The target was a bacterial nucleotidyltransferase domain-containing protein.

Target sequence: MTAPVKQIDIKPEELQAVRKILEKHVPEFDVCAFGSRVQWKASRTSDLDLVVMTDKPLSLLQLIDLKEDFSNSDLSFKVDLVDWGATSENFKKIIEKQAVLIHKGNSK

Starting nanobody, numbered sequentially rather than by an antibody scheme: QVQLQESGGGLVQAGGSLTLSCAVSGLTLSNYNMGWFRQAPGKEREFVAAIASIAGRTYYTDSVKGRFTISRDNAKNTVFLQMNSLKPEDTAVYYCAAGDNYYLPGVYRPEEYNYWGQGTQVTVSS

Every structure and outcome here came from computational prediction, and none was measured in a lab.

## Design 1: Y102W and L104Y

Making Y102W and L104Y together in CDR3 gave a large predicted loss. The binder's Tyr102 had rested against the target's Thr2, Ala3, Pro4, Gln7 and Val100, with a backbone hydrogen bond to its Leu101. The binder's Leu104 had touched target Glu96 and paired backbones with Ala99. The variant could not be placed reliably on the target. Either larger ring might have disturbed this pairing, and the starting sequence remained the parent.

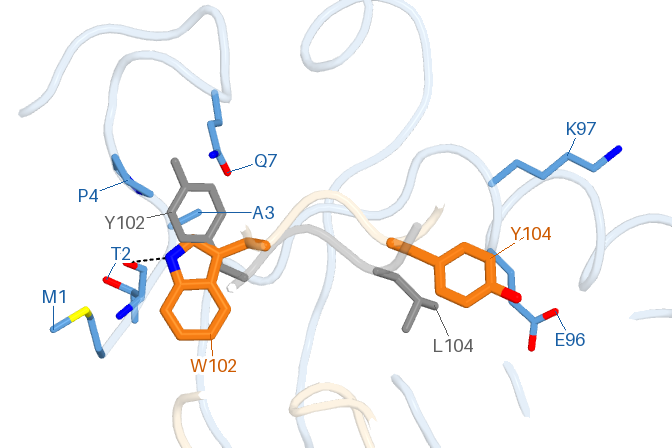
Y102W and L104Y near target Met1 to Pro4, Gln7, Glu96 and Lys97, with old side chains gray, new ones orange and target residues blue. Each close-up shows one of several predicted models, with close polar atoms joined by dashes; some don't hold up in repeat predictions, and the text doesn't count them.

## Design 2: R57H and T58K

With R57H and T58K in CDR2, predicted binding was stronger. The binder's Arg57 had lain against target Trp84 and formed a salt bridge with Glu96, whereas His57 kept only the tryptophan contact. Neither threonine nor lysine at binder position 58 made a lasting contact. The salt bridge therefore looked dispensable, although the gain could not be assigned to either mutation. Both entered the parent sequence.

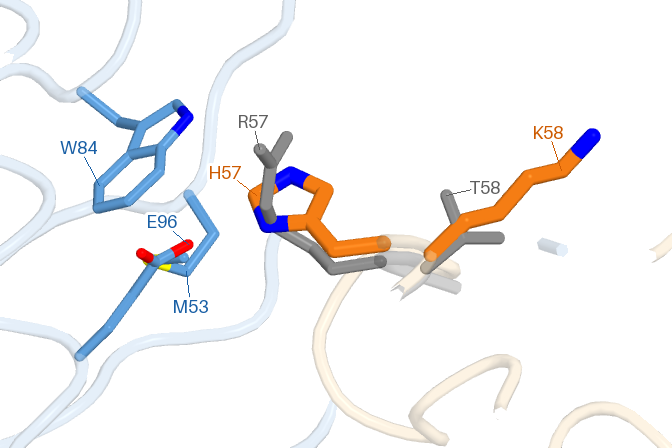
R57H and T58K with target Met53, Trp84 and Glu96.

## Design 3: P105M

P105M in CDR3 scored far below the parent sequence. The binder's Pro105 had sat against Lys97 on a target helix. Methionine reached both Lys97 and Glu96, while the binder's Tyr103 lost touch with target Gln98. Proline restricts the backbone, so its shaping of the loop may have mattered more than the added reach.

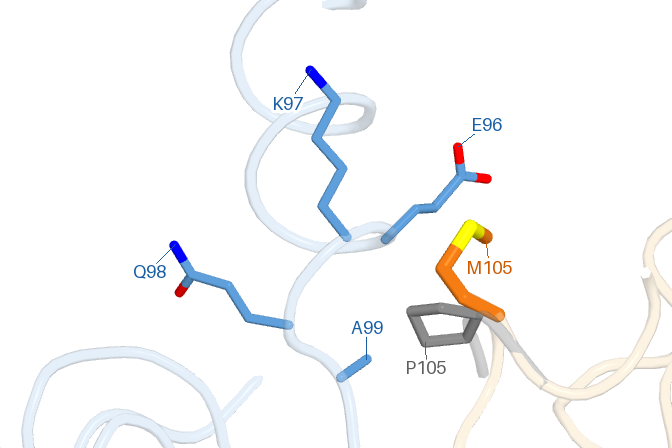
P105M beside target Glu96, Lys97, Gln98 and Ala99.

## Design 4: H57L

H57L in CDR2 brought a predicted gain and was carried forward. Like histidine, the binder's Leu57 leaned on target Trp84. The partner was unchanged, but a nonpolar side chain plausibly suited the indole ring better, since it has no polar groups to strip of water.

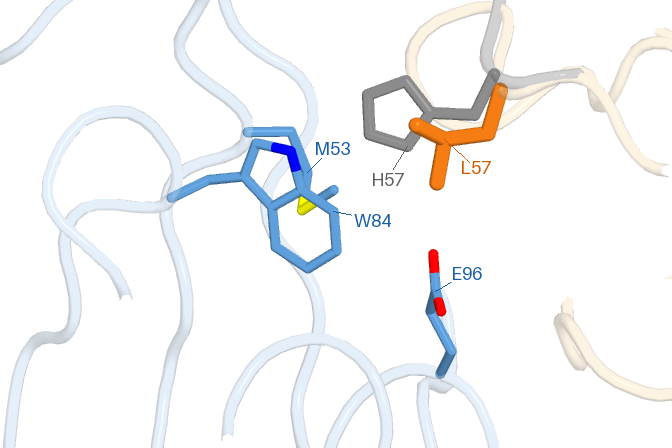
H57L with target Met53, Trp84 and Glu96.

## Design 5: I54F and L104F

The combination of I54F in CDR2 and L104F in CDR3 was predicted to be very harmful. The binder's Ile54 had nestled among target Cys32, Met53 and Leu101, and its Leu104 against target Glu96 and Ala99. With both phenylalanines, no dependable binding arrangement emerged. Either site might have lacked room for a rigid ring.

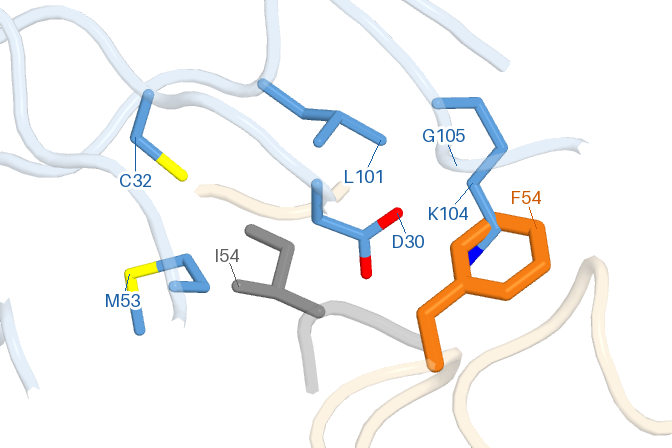
I54F, overlaid on the earlier design's pose, near target Asp30, Cys32, Met53, Leu101 and Lys104.

## Design 6: K58R

K58R left predicted binding essentially unchanged, and the parent sequence kept its lysine. Neither side chain at this CDR2 position consistently touched the target, and the positive charge was conserved.

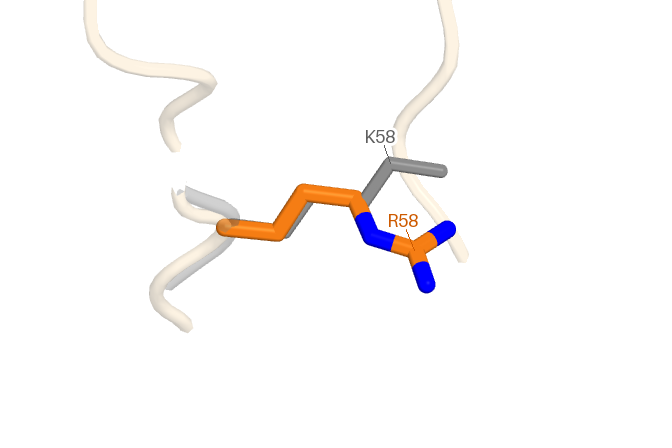
K58R, with no target residue close enough to draw.

## Design 7: Y102G and Y103T

For Y102G with Y103T in CDR3, the predicted effect was negative. The binder's Gly102 retained the backbone hydrogen bond to target Leu101 but gave up all the tyrosine's packing on the N-terminal segment and Val100. At binder position 103, threonine touched target Val100 instead of Gln98, and the binder's Asp100 lost target Met1. Losing aromatic surface was a reasonable explanation, though the two mutations could not be separated.

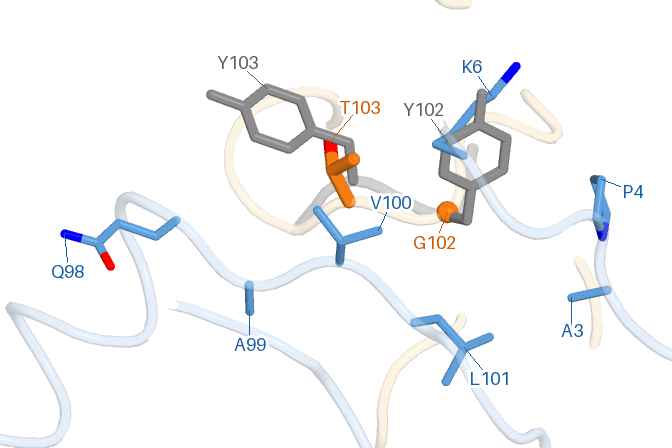
Y102G and Y103T near target Ala3, Pro4, Lys6 and Gln98 to Leu101.

## Design 8: A52L and L57R

Predicted binding was much weaker with A52L and L57R in CDR2. The binder's Ala52 had made no persistent target contact, while its Leu57 had rested on target Trp84. The variant had no trustworthy placement, leaving no new contacts to inspect. A bulkier residue at 52 could have distorted the loop, but the arginine might also have contributed.

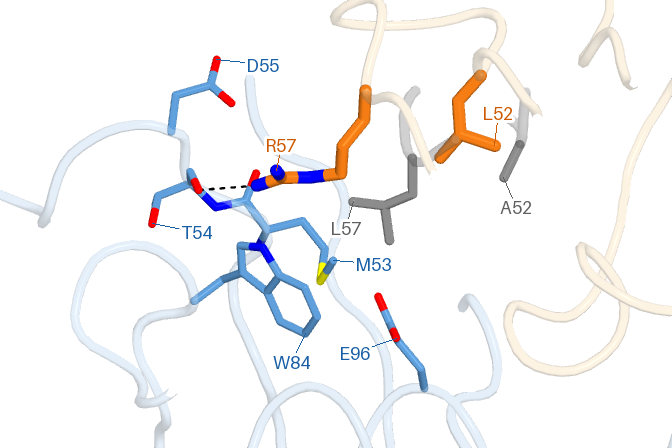
A52L and L57R near target Met53, Thr54, Asp55, Trp84 and Glu96.

## Design 9: L57R

On its own, L57R scored below the parent sequence. The binder's Arg57 kept target Trp84, added Met53 and restored the salt bridge to Glu96, yet leucine was still favored. An exposed salt bridge may repay little of the cost of desolvating and immobilizing arginine. This loss was milder than in design 8, suggesting that A52L had added to the damage there.

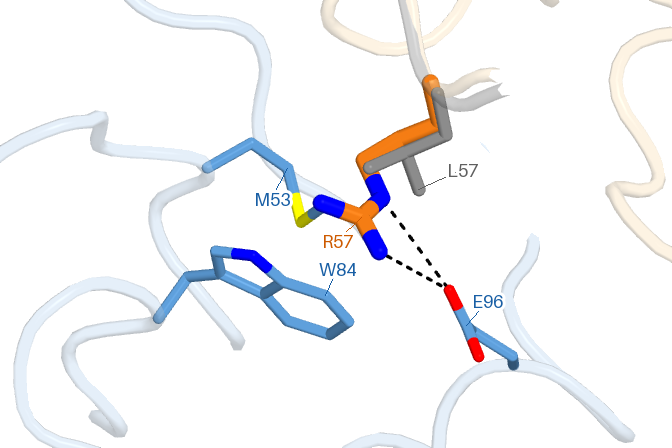
L57R with target Met53, Trp84 and Glu96.

## Design 10: Y103V

Y103V in CDR3 produced a large predicted loss. The binder's Tyr103 had touched target Gln98, and valine met target Val100 instead, as threonine had in design 7. Both replacements are small and beta-branched and may have supported the loop poorly. The contacts did not explain why this design fared worse than that double mutant.

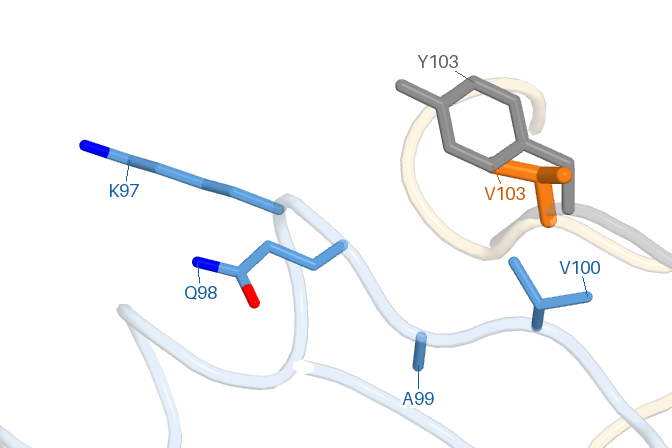
Y103V beside target Lys97, Gln98, Ala99 and Val100.

## Design 11: Y102W

Y102W alone was predicted to be harmless, with no gain, and was not adopted. Tryptophan preserved the tyrosine's packing and its backbone bond to target Leu101. The binder's Asn101 replaced its Asp100 against target Met1, hydrogen bonding to that residue's backbone, while the binder's Tyr103 lost target Gln98.

Position 102 apparently accepted either ring, which cast suspicion on L104Y in design 1. The Gln98 contact also did not seem essential in itself.

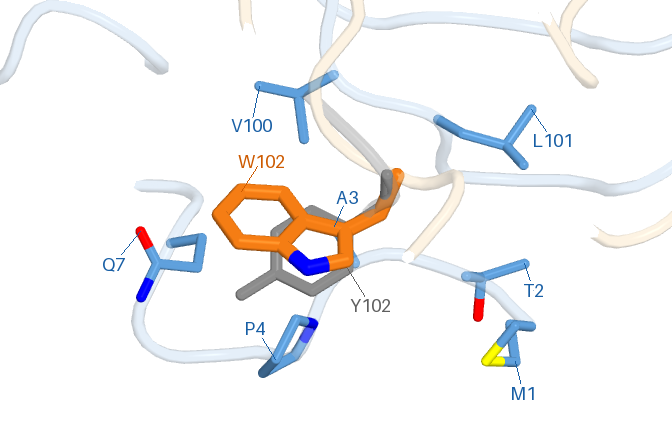
Y102W against target Met1 to Pro4, Gln7, Val100 and Leu101.

## Design 12: L57I

L57I in CDR2 had a negative predicted effect. Isoleucine still touched target Trp84, and target Met1 switched partners from the binder's Asp100 to its Tyr102. Those contacts offered no clear cause. Since the two side chains are isomers, the position probably depended on shape as well as hydrophobicity.

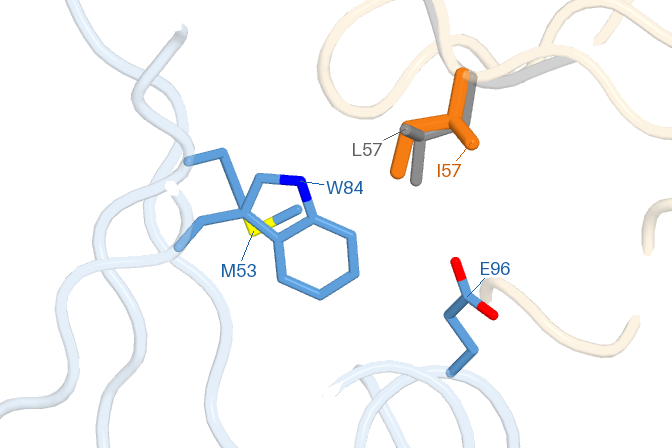
L57I with target Met53, Trp84 and Glu96.

## Design 13: P105Y

Predicted binding weakened with P105Y. The binder's Tyr105 lay against target Lys97, just as proline had. With methionine also disfavored despite keeping that contact, proline's compact shape or backbone constraint seemed the likelier asset.

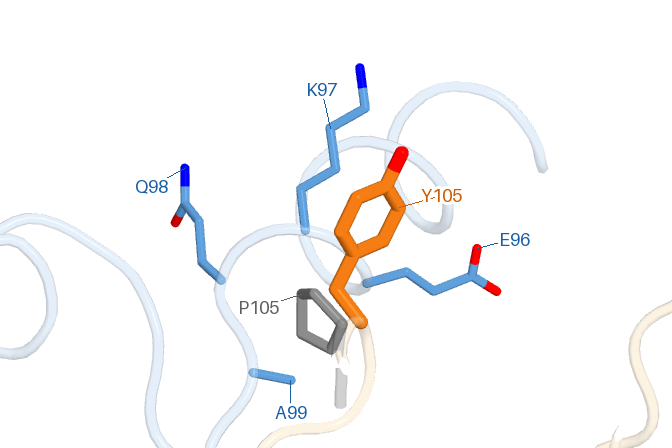
P105Y beside target Glu96, Lys97, Gln98 and Ala99.

## Design 14: L57R and L104I

Pairing L57R in CDR2 with L104I in CDR3 scored far below the parent sequence. The binder's Leu57 had covered target Trp84, and its Leu104 had met target Glu96 and Ala99, but the variant could not be positioned with confidence. Because L57R alone had cost less, L104I probably contributed. Branching next to the backbone may have hindered the pairing with target Ala99.

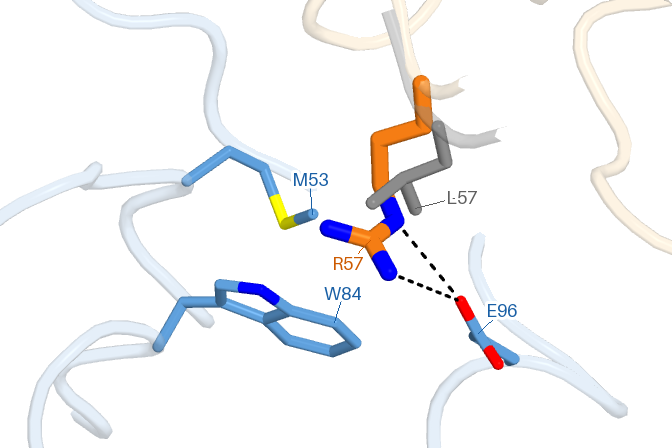
L57R, one of this design's two mutations, with target Met53, Trp84 and Glu96.

## Design 15: N101S

N101S in CDR3 was predicted to be helpful and joined the parent sequence. Neither asparagine nor serine at this binder position held a stable target contact, so the contacts did not account for the gain. The smaller residue might have helped the loop present the binder's neighboring Tyr102.

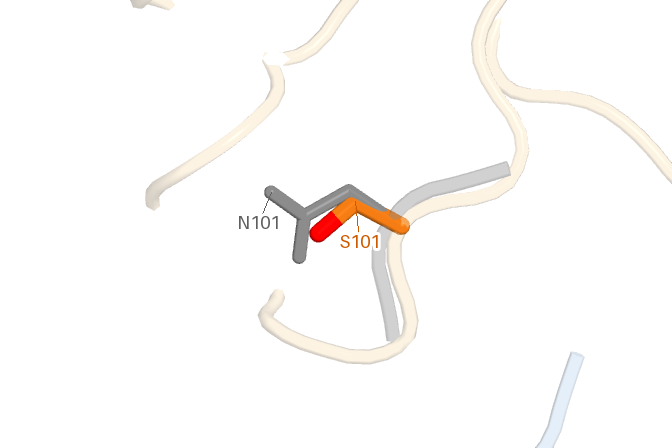
N101S, with no target residue close enough to draw.

## Design 16: S30D and I54V

S30D in CDR1 and I54V in CDR2 scored level with the parent sequence and were not kept. The binder's Asp30 maintained serine's backbone hydrogen bond to target Lys104, an interaction that need not depend on the side chain. Its Val54 touched target Cys32, Met53 and Leu101, as isoleucine had, and its Asn31 newly reached target Met1. Both mutations appeared tolerated, though opposing effects could have canceled.

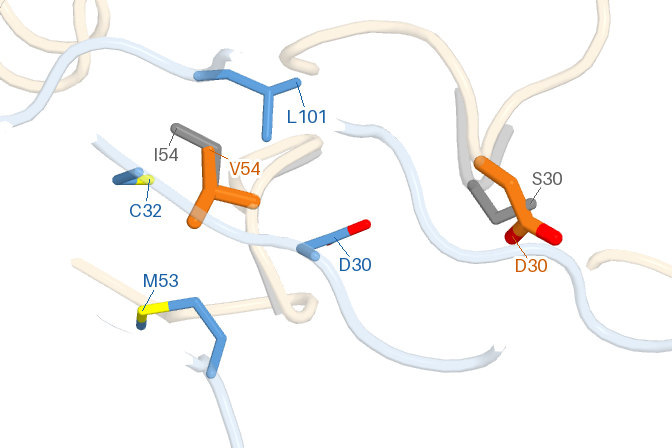
S30D and I54V near target Asp30, Cys32, Met53 and Leu101.

## Design 17: A55F

A55F in CDR2 was predicted to be neutral and was not retained. Phenylalanine kept alanine's backbone hydrogen bond to target Asp30 and its contact with Met53, and extended to the target's Thr54, Asp55 and Trp84. There was evidently room for the ring, but covering this partly polar surface may have offered little net benefit.

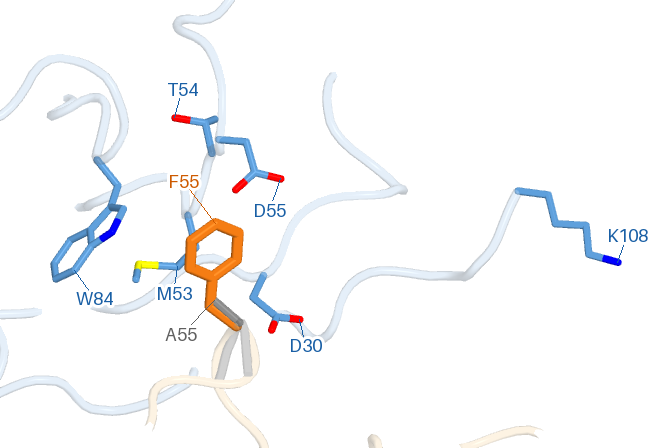
A55F with target Asp30, Met53, Thr54, Asp55, Trp84 and Lys108.

## What the predictions favored

Design 15 was the best overall. It carried R57L, T58K and N101S, scored far above the starting nanobody and had a confidently modelled interface.

Final sequence: QVQLQESGGGLVQAGGSLTLSCAVSGLTLSNYNMGWFRQAPGKEREFVAAIASIAGLKYYTDSVKGRFTISRDNAKNTVFLQMNSLKPEDTAVYYCAAGDSYYLPGVYRPEEYNYWGQGTQVTVSS

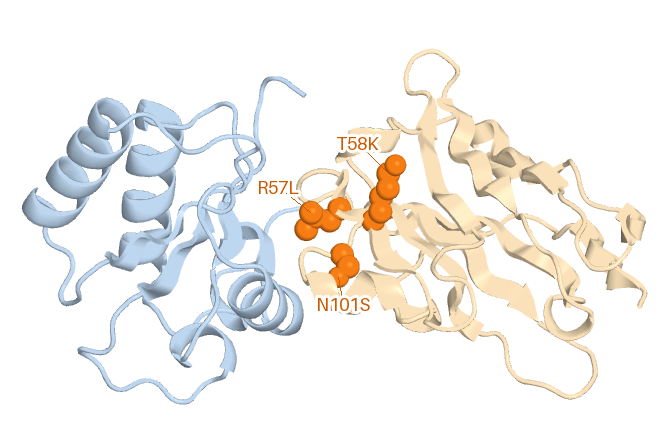
The final complex, with the target pale blue, the binder pale orange and side chains that differ from the start as orange spheres.

In CDR3, the predictions favored a large aromatic at binder position 102, covering the target's N-terminal segment and Val100, and leucine at 104, against target Glu96 and Ala99. Backbone hydrogen bonds from these positions to target Leu101 and Ala99 anchored the loop. Proline was preferred at 105, serine over asparagine at 101, and tyrosine at 103, even though Tyr103 had no steady target contact in the final model.

In CDR2, they favored an aliphatic residue at 54 for the target's Cys32, Met53 and Leu101 patch, and leucine over histidine, arginine or isoleucine at 57, against target Trp84. Other polar anchors persisted: binder Ser30 and Ser53 to target Lys104, binder Ala55 to target Asp30, and binder Tyr59 to target Glu96. Tyr59 and Ser53 were never varied, while positions 30, 55 and 58 tolerated the substitutions tried.

The changes to avoid were small beta-branched residues at 103, replacing Pro105, and probably enlarging Ala52 or replacing Leu104, although those last two positions were only tested in double mutants. Extra contacts, even a salt bridge, did not reliably improve predicted binding.